# Nanobody variants against a DUF2241 domain-containing protein

Target, a DUF2241 domain-containing protein: MSGVTDLQTLLATLEPKLLQGEFVFAAAPPDSMEACILLKPLGVFAEAEGLTVILPTDVGAKTGWPLSSPCRCISMTVHSSLEAVGLTAAMAGALAAQGISANVIAGYYHDHIFVPAKDAERAIATLRALAQDAAATR

Starting nanobody binder, numbered sequentially: QLQLVESGGGLVQAGGSMRLSCAASGFADNYLIGWHRQAPGKQRELVAKILIDVTLYDDSVKGRFTISRDNTKNTVYLQMNSLKVEDTAVYYCAARRVSREGAADYWGQGTQVTVSS

The predicted pose of the binder on its target:
């Protein structure tokens, strides 16, 4: 009961915002943390193979590291899902239903969703519709 | 093996300016390049570093020193303005390769900077 009600409230209060700029996920070498931090990344995640680093596309292109396709970032300006149940699944599910790849990062303050740059407008429209539908349902 | 050669050091009066150069046999954009200095009886300390176009400075030199690079010449510069006696040291160029093959550090031989009052 409360878990479903809490999810509907969280969805209804989503405020997606498309951030300026284009980004790439770069595959940095394992010993490169100092270099990664100096580049002022949006994020760094340590994996067994090395560091995943989120950088502006132009900065990433200069590193010589392998890069993803270009992405845009959509931030949820109201709440982080860090301890929420079902919120990430609902957002990712809505995007998947539209054929949109999503990388979700639950930050301390906000959730951030990275989508292919070509899908950015469709992605933010999908998330807004999800929020509107949740608000209309109650 | 990367070779680093510093030049431009010498004697200068306090308040003066000097430019150091660090020439390399070949820089790639992803080398983390820096200037360090060692005053007599002290530990070597960082002065400035550059990666791609991003720079970082020790607080003691911020606003007075500028690090820059010219990739067409495989050279990194340290422009030192408003020099103080306490800037007297041997200045070393250092480079750290950031690559899939691991980390490697390279150091030059050093160039003396002496600031007289």
């Amino acid at each position: 009961m409360s878990g479903v009600t809490d999810l509907q409230t969280l969805l209804a209060t989503l405020e997606p915002k498309l951030l300026q700029g284009e980004f790439v996920f770069a595959a940095a070498p394992p010993d490169s943390m100092e270099a990664c931090i100096l580049l002022k990344p949006l994020g760094v995640f340590a994996e067994a193979e090395g560091l995943t680093v989120i950088l502006p596309t132009d900065v990433g292109a200069k590193t010589g590291w392998p890069l993803s396709s270009p992405c845009r970032c959509i931030s949820m300006t109201v709440h982080s899902s860090l301890e929420a149940v079902g919120l990430t699944a609902a957002m990712a599910g809505a995007l998947a239903a539209q054929g949109i790849s999503a990388n979700v990062i639950a930050g301390y303050y906000h959730d951030h969703i990275f989508v292919p740059a070509k899908d950015a407008e469709r992605a933010i429209a999908t998330l807004r519709a999800l929020a509107q539908d949740a608000a209309a349902t109650r | 093996q990367l070779q680093l050669v510093e030049s431009g050091g010498g004697l200068v009066q306090a308040g003066g300016s000097m430019r150091l150069s660090c020439a390399a046999s070949g820089f790639a954009d992803n080398y983390l390049i820096g200037w360090h200095r060692q005053a007599p009886g002290k530990q070597r300390e960082l002065v400035a570093k550059i990666l791609i176009d991003v720079t970082l400075y020790d607080d003691s030199v911020k606003g007075r020193f500028t690090i820059s690079r010219d990739n067409t010449k495989n050279t990194v510069y340290l422009q030192m303005n408003s020099l103080k006696v306490e800037d007297t040291a041997v200045y070393y160029c250092a480079a750290r390769r950031v690559s899939r093959e691991g980390a490697a550090d390279y150091w030059g031989q050093g160039t003396q900077v002496t600031v007289s009052s």

All structures are computer models, and every effect on binding is predicted from them rather than measured.

## K49V

Predicted binding by the K49V variant trails that of the starting design. Binder Lys49, in CDR2, forms a salt bridge with Glu34 on a target helix. Valine is short and uncharged, which probably explains why the variant cannot be placed reliably on the target.

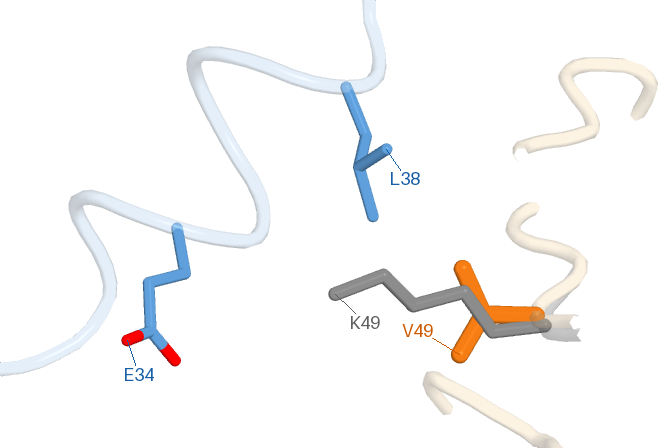
K49V beside target Glu34 and Leu38, with the old side chain in gray, the new one in orange and target residues in blue. Throughout, dashed lines are the polar contacts of just the one model drawn; the text follows the consensus of the predictions, so the two can differ.

## D53Y

D53Y is predicted to make the binder less potent than the starting design. Asp53 in CDR2 pairs with the target's helical Lys62. Tyrosine trades that complementary charge for bulk, a plausible cause of the loss, and no dependable binding mode emerges.

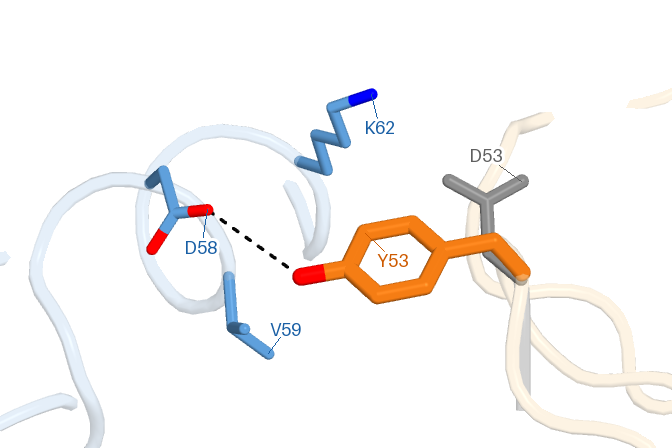
D53Y with target Asp58, Val59 and Lys62.

## L32K and R96F

The binder with L32K and R96F is a weaker predicted hit than the starting design. Leu32 in CDR1 rests against target Glu34, while Arg96 in CDR3 grazes target Asp31. Although lysine might seem suited to this acidic patch, the variant's placement is uncertain, and neither change can be blamed alone.

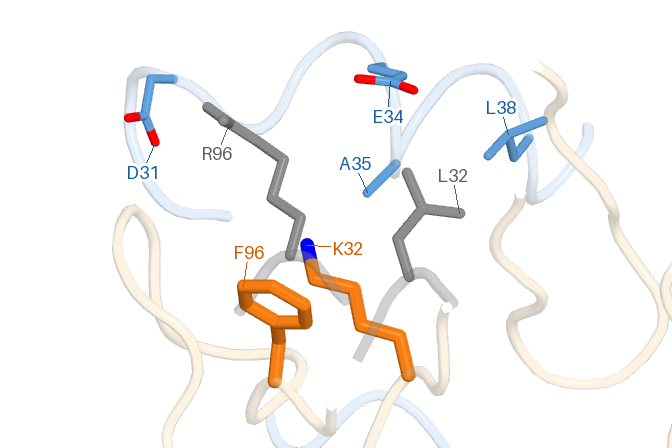
L32K and R96F with target Asp31, Glu34, Ala35 and Leu38.

## L51V and D53W

With L51V and D53W, computed affinity decreases relative to the starting design. Leu51 in CDR2 covers a hydrophobic helical patch formed by target Ala35, Leu38 and Leu39. Valine may cover it less fully, and tryptophan cannot keep the salt bridge to target Lys62, though the new contacts are unresolved.

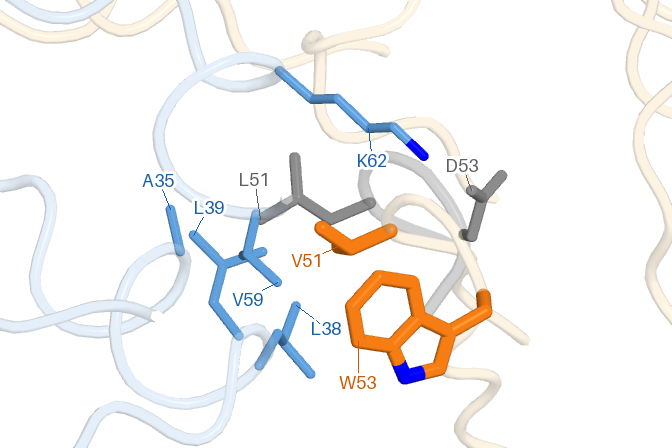
L51V and D53W with target Ala35, Leu38, Leu39 and Lys62.

## N30P and V54A

For the N30P and V54A variant, modelled binding is stronger than that of the starting design. Asn30 in CDR1 only brushes target Thr63 and Trp65, whereas proline sits against Thr63. In CDR2, Val54 meets target Leu38, but alanine meets both Leu38 and Leu39, and binder Ile52 also reaches Leu39. The smaller side chain may let the loop settle closer, although the changes are not tested separately. Both are carried forward.

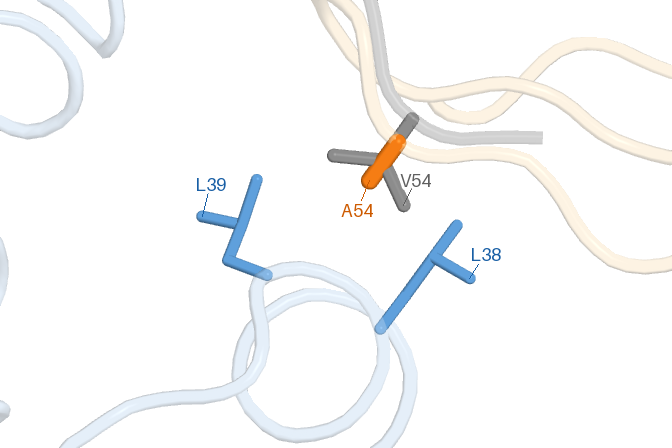
V54A with target Leu38 and Leu39.

## R97D

With R97D, the binder's predicted hold loosens greatly compared with the best design so far. Arg97 in CDR3 has no persistent target contact, and the variant adopts no reliable orientation, so the contacts do not explain the loss.

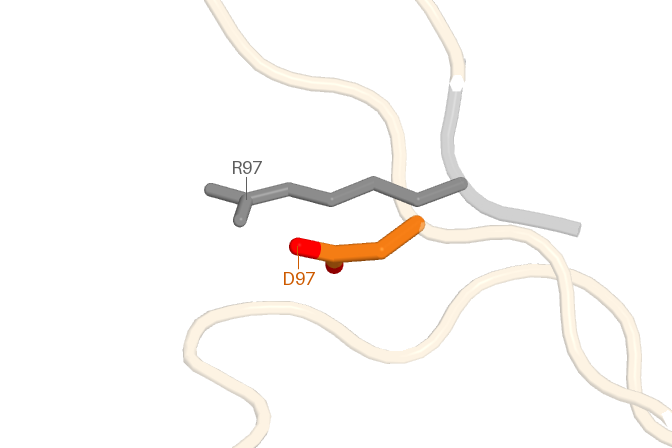
R97D overlaid on the earlier design's pose, with no target residue near enough to draw.

## V98K and G102H

Predicted binding by the V98K and G102H variant falls far behind that of the best design so far. In CDR3, Val98 lies against target Pro29 and Ser32, and Gly102 skims target Asp31. Larger, more polar side chains may crowd this target loop, but the modelled complex is too uncertain to confirm that.

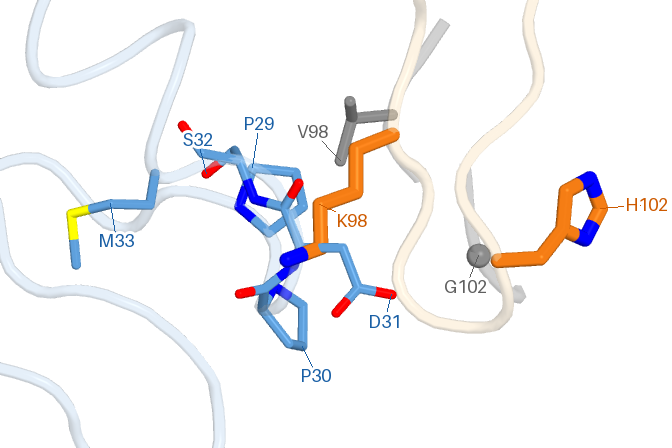
V98K and G102H overlaid on the earlier design's pose, with target Pro29 through Met33.

## K49Y and L51W

K49Y and L51W are expected to leave the binder much less potent than the best design so far. Tyrosine removes the charge that pairs with target Glu34, and tryptophan may be too large for leucine's place on target Ala35, Leu38 and Leu39. No credible bound arrangement is found.

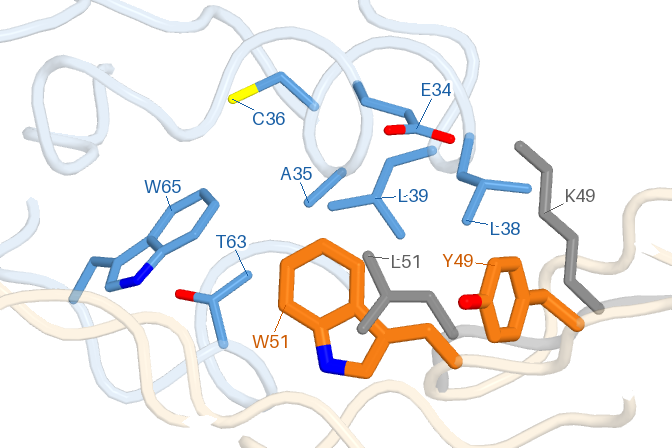
K49Y and L51W with target residues including Glu34, Ala35, Leu38 and Leu39.

## I52Y and A54D

The binder with I52Y and A54D is a far weaker predicted hit than the best design so far. Binder Ile52 contacts target Leu39, Lys62 and Thr63, and Ala54 faces target Leu38 and Leu39. The new geometry is undetermined, but burying a carboxylate against leucines is likely costly, and tyrosine may fit poorly nearby.

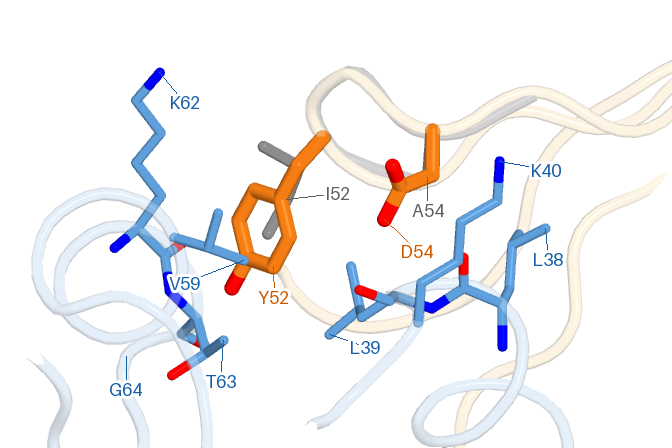
I52Y and A54D overlaid on the earlier design's pose, with target Leu38, Leu39, Lys62 and Thr63.

## P30N and T55I

With P30N and T55I, computed affinity increases relative to the best design so far. The restored Asn30 keeps proline's contact with target Thr63 and adds a hydrogen bond to its backbone, which proline's side chain cannot make. CDR2 position 55 only grazes target Leu38 as either residue. Elsewhere, binder Arg100 gains target Pro66, while binder Ile52 loses target Leu39. The hydrogen bond may help, but its contribution is not isolated. Both changes are kept, alongside V54A.

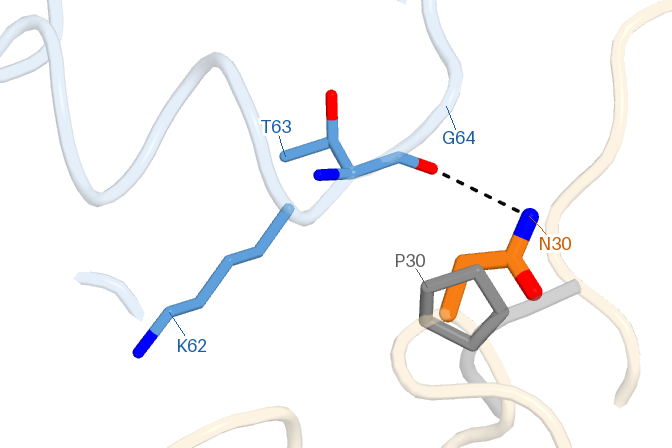
P30N with target Lys62, Thr63 and Gly64.

## L32N and V98L

For the L32N and V98L variant, modelled binding is much weaker than that of the best design so far. Binder Val98 now nestles among target Pro29, Ser32, Ala35 and Trp65, and its backbone hydrogen-bonds to Trp65. Leucine may overfill that space, while asparagine may lose binder Leu32's packing against target Glu34. The variant's own contacts cannot be assigned.

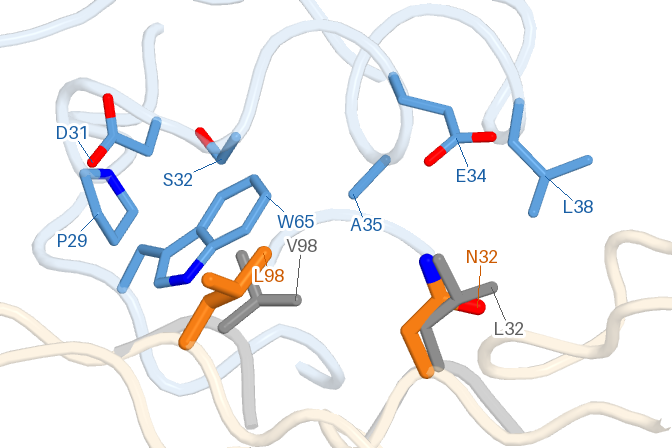
L32N and V98L with target Pro29, Ser32, Glu34, Ala35 and Trp65.

## N30Y and I52L

With N30Y and I52L, the predicted hold loosens relative to the best design so far. Binder Tyr30 makes no lasting contact, giving up both the packing and the hydrogen bond at target Thr63. Binder Leu52 keeps target Lys62 but exchanges Thr63 for Leu39, and binder Val98 loses target Pro29. Withdrawal from Thr63 plausibly contributes to the decline.

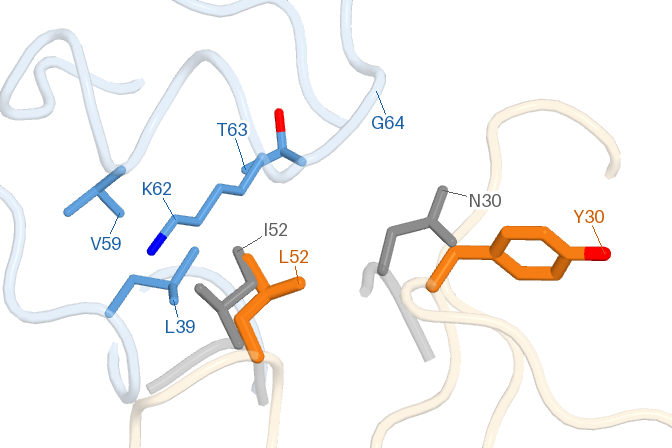
N30Y and I52L with target Leu39, Lys62 and Thr63.

## L56V

Predicted binding by the L56V variant trails that of the best design so far. Leu56 in CDR2 only brushes target Leu38, whereas valine packs against it, as binder Leu51 now does too. These added contacts do not account for the outcome.

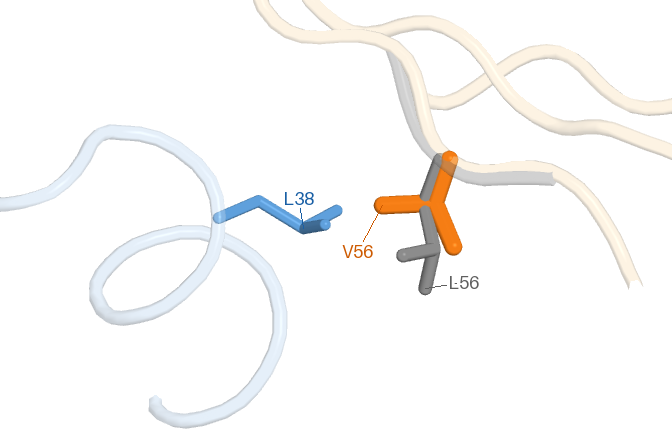
L56V with target Leu38.

## R100K and A104P

R100K and A104P are predicted to render the binder far less potent than the best design so far. Arg100 in CDR3 hydrogen-bonds to the target backbone at Ala27, Ala28 and Glu49 and lies against Pro29 and Pro66. Lysine, lacking the branched guanidinium group, merely grazes target Asp31. Binder position 104 makes no stable contact as either residue, though proline could reshape CDR3. Binder Asn30 also loses target Thr63, and gains that include a salt bridge from binder Arg96 to target Glu34 apparently fail to compensate.

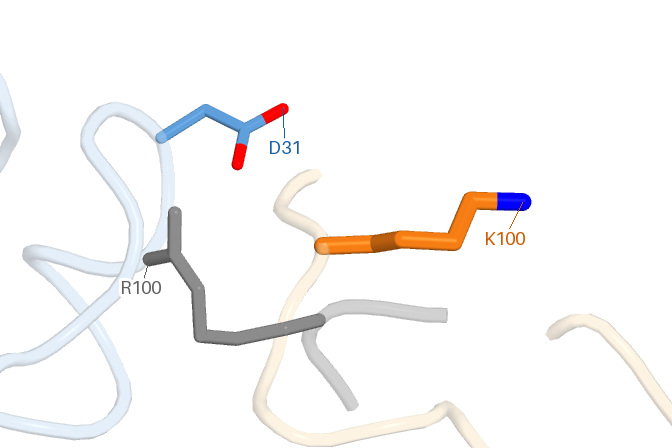
R100K with target Asp31, the old binder overlaid on the new pose.

## L32V and I52P

The binder with L32V and I52P is a much weaker predicted hit than the best design so far. Valine shortens the side chain resting on target Glu34, and proline may distort CDR2 where it meets target Lys62 and Thr63. No trustworthy complex is available to distinguish these explanations.

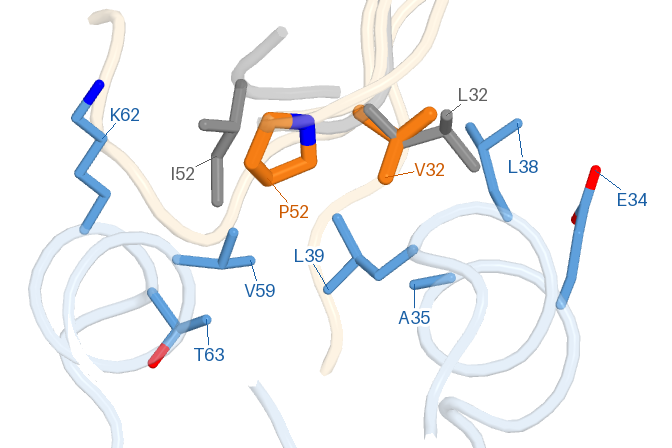
L32V and I52P overlaid on the earlier design's pose, with target Glu34, Lys62 and Thr63.

## L56D and R100K

With L56D and R100K, computed affinity roughly matches that of the best design so far. Binder Asp56, like leucine, sits at the margin of target Leu38. Binder Lys100 loses arginine's hydrogen bonds and only skims target Pro29. Binder Lys49 and Leu51 gain contact with target Leu38, while binder Val98 exchanges target Ala35 and Trp65 for Asp31. R100K is thus tolerable here, suggesting that the earlier large loss involves A104P or that particular pairing. Neither change is kept.

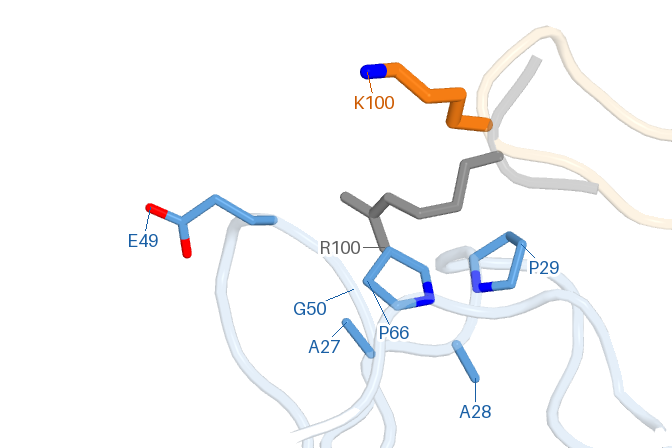
R100K with target Ala27, Ala28, Pro29, Glu49 and Pro66.

## R97D in the Asn30, Ile55 background

For this R97D variant, modelled binding is stronger than that of the best design so far. Neither arginine nor aspartate contacts the target steadily, so the effect is probably indirect. Binder Arg96 gains a salt bridge to target Glu34, and binder Ser99 and Ile52 meet target Gly64 and Leu39, respectively. The binder gives up Asn30's hydrogen bond, Asp53's salt bridge and Val98's contact with target Pro29. The same change is strongly disfavored with Pro30 and Thr55 in the binder, so its effect appears to depend on the background. R97D is kept.

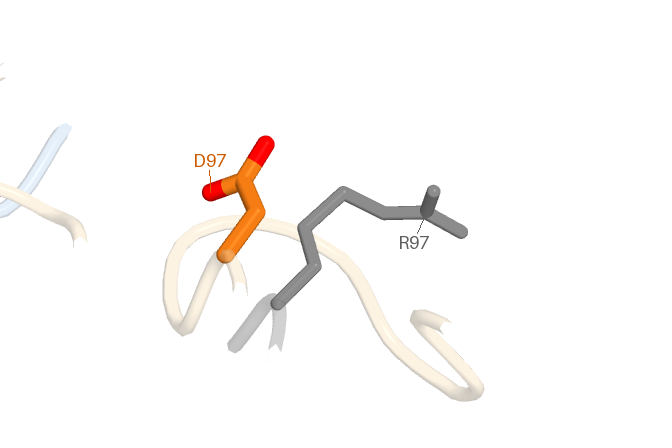
R97D, with no target residue near enough to draw.

## The overall best design

The best design carries V54A, T55I and R97D and is predicted to bind far better than the start, with a confidently modelled interface.

Its sequence: QLQLVESGGGLVQAGGSMRLSCAASGFADNYLIGWHRQAPGKQRELVAKILIDAILYDDSVKGRFTISRDNTKNTVYLQMNSLKVEDTAVYYCAARDVSREGAADYWGQGTQVTVSS

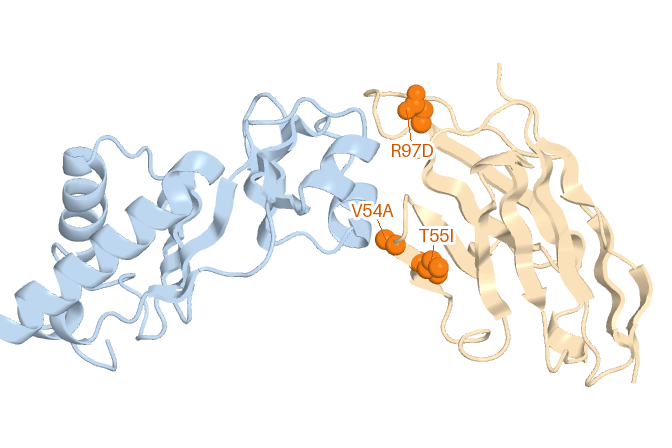
The final complex, with the target in pale blue, the binder in pale orange and the V54A, T55I and R97D side chains as orange spheres.

## What the predictions favor

The predictions favor aliphatic CDR2 side chains against the target helices: Leu51, Ile52 and a small Ala54 together cover target Ala35, Leu38, Leu39, Lys62 and Thr63. Positive charges at binder Lys49 and Arg96 pair with target Glu34, while binder Asp29 and Asn30 meet target Lys62 and Thr63. In CDR3, a compact Val98 rests on target Ala35, and the backbones of Val98 and Gly102 hydrogen-bond to target Trp65 and Asp31.

Single changes argue against valine at binder position 49 or 56 and tyrosine at 53. Paired changes suggest, less firmly, keeping Leu32 and avoiding bulk at 30, 51, 52, 98 and 102, negative charge at 54, and proline at 52 or 104. Of the two backgrounds tested, Asp97 is favored only in the one with Asn30 and Ile55.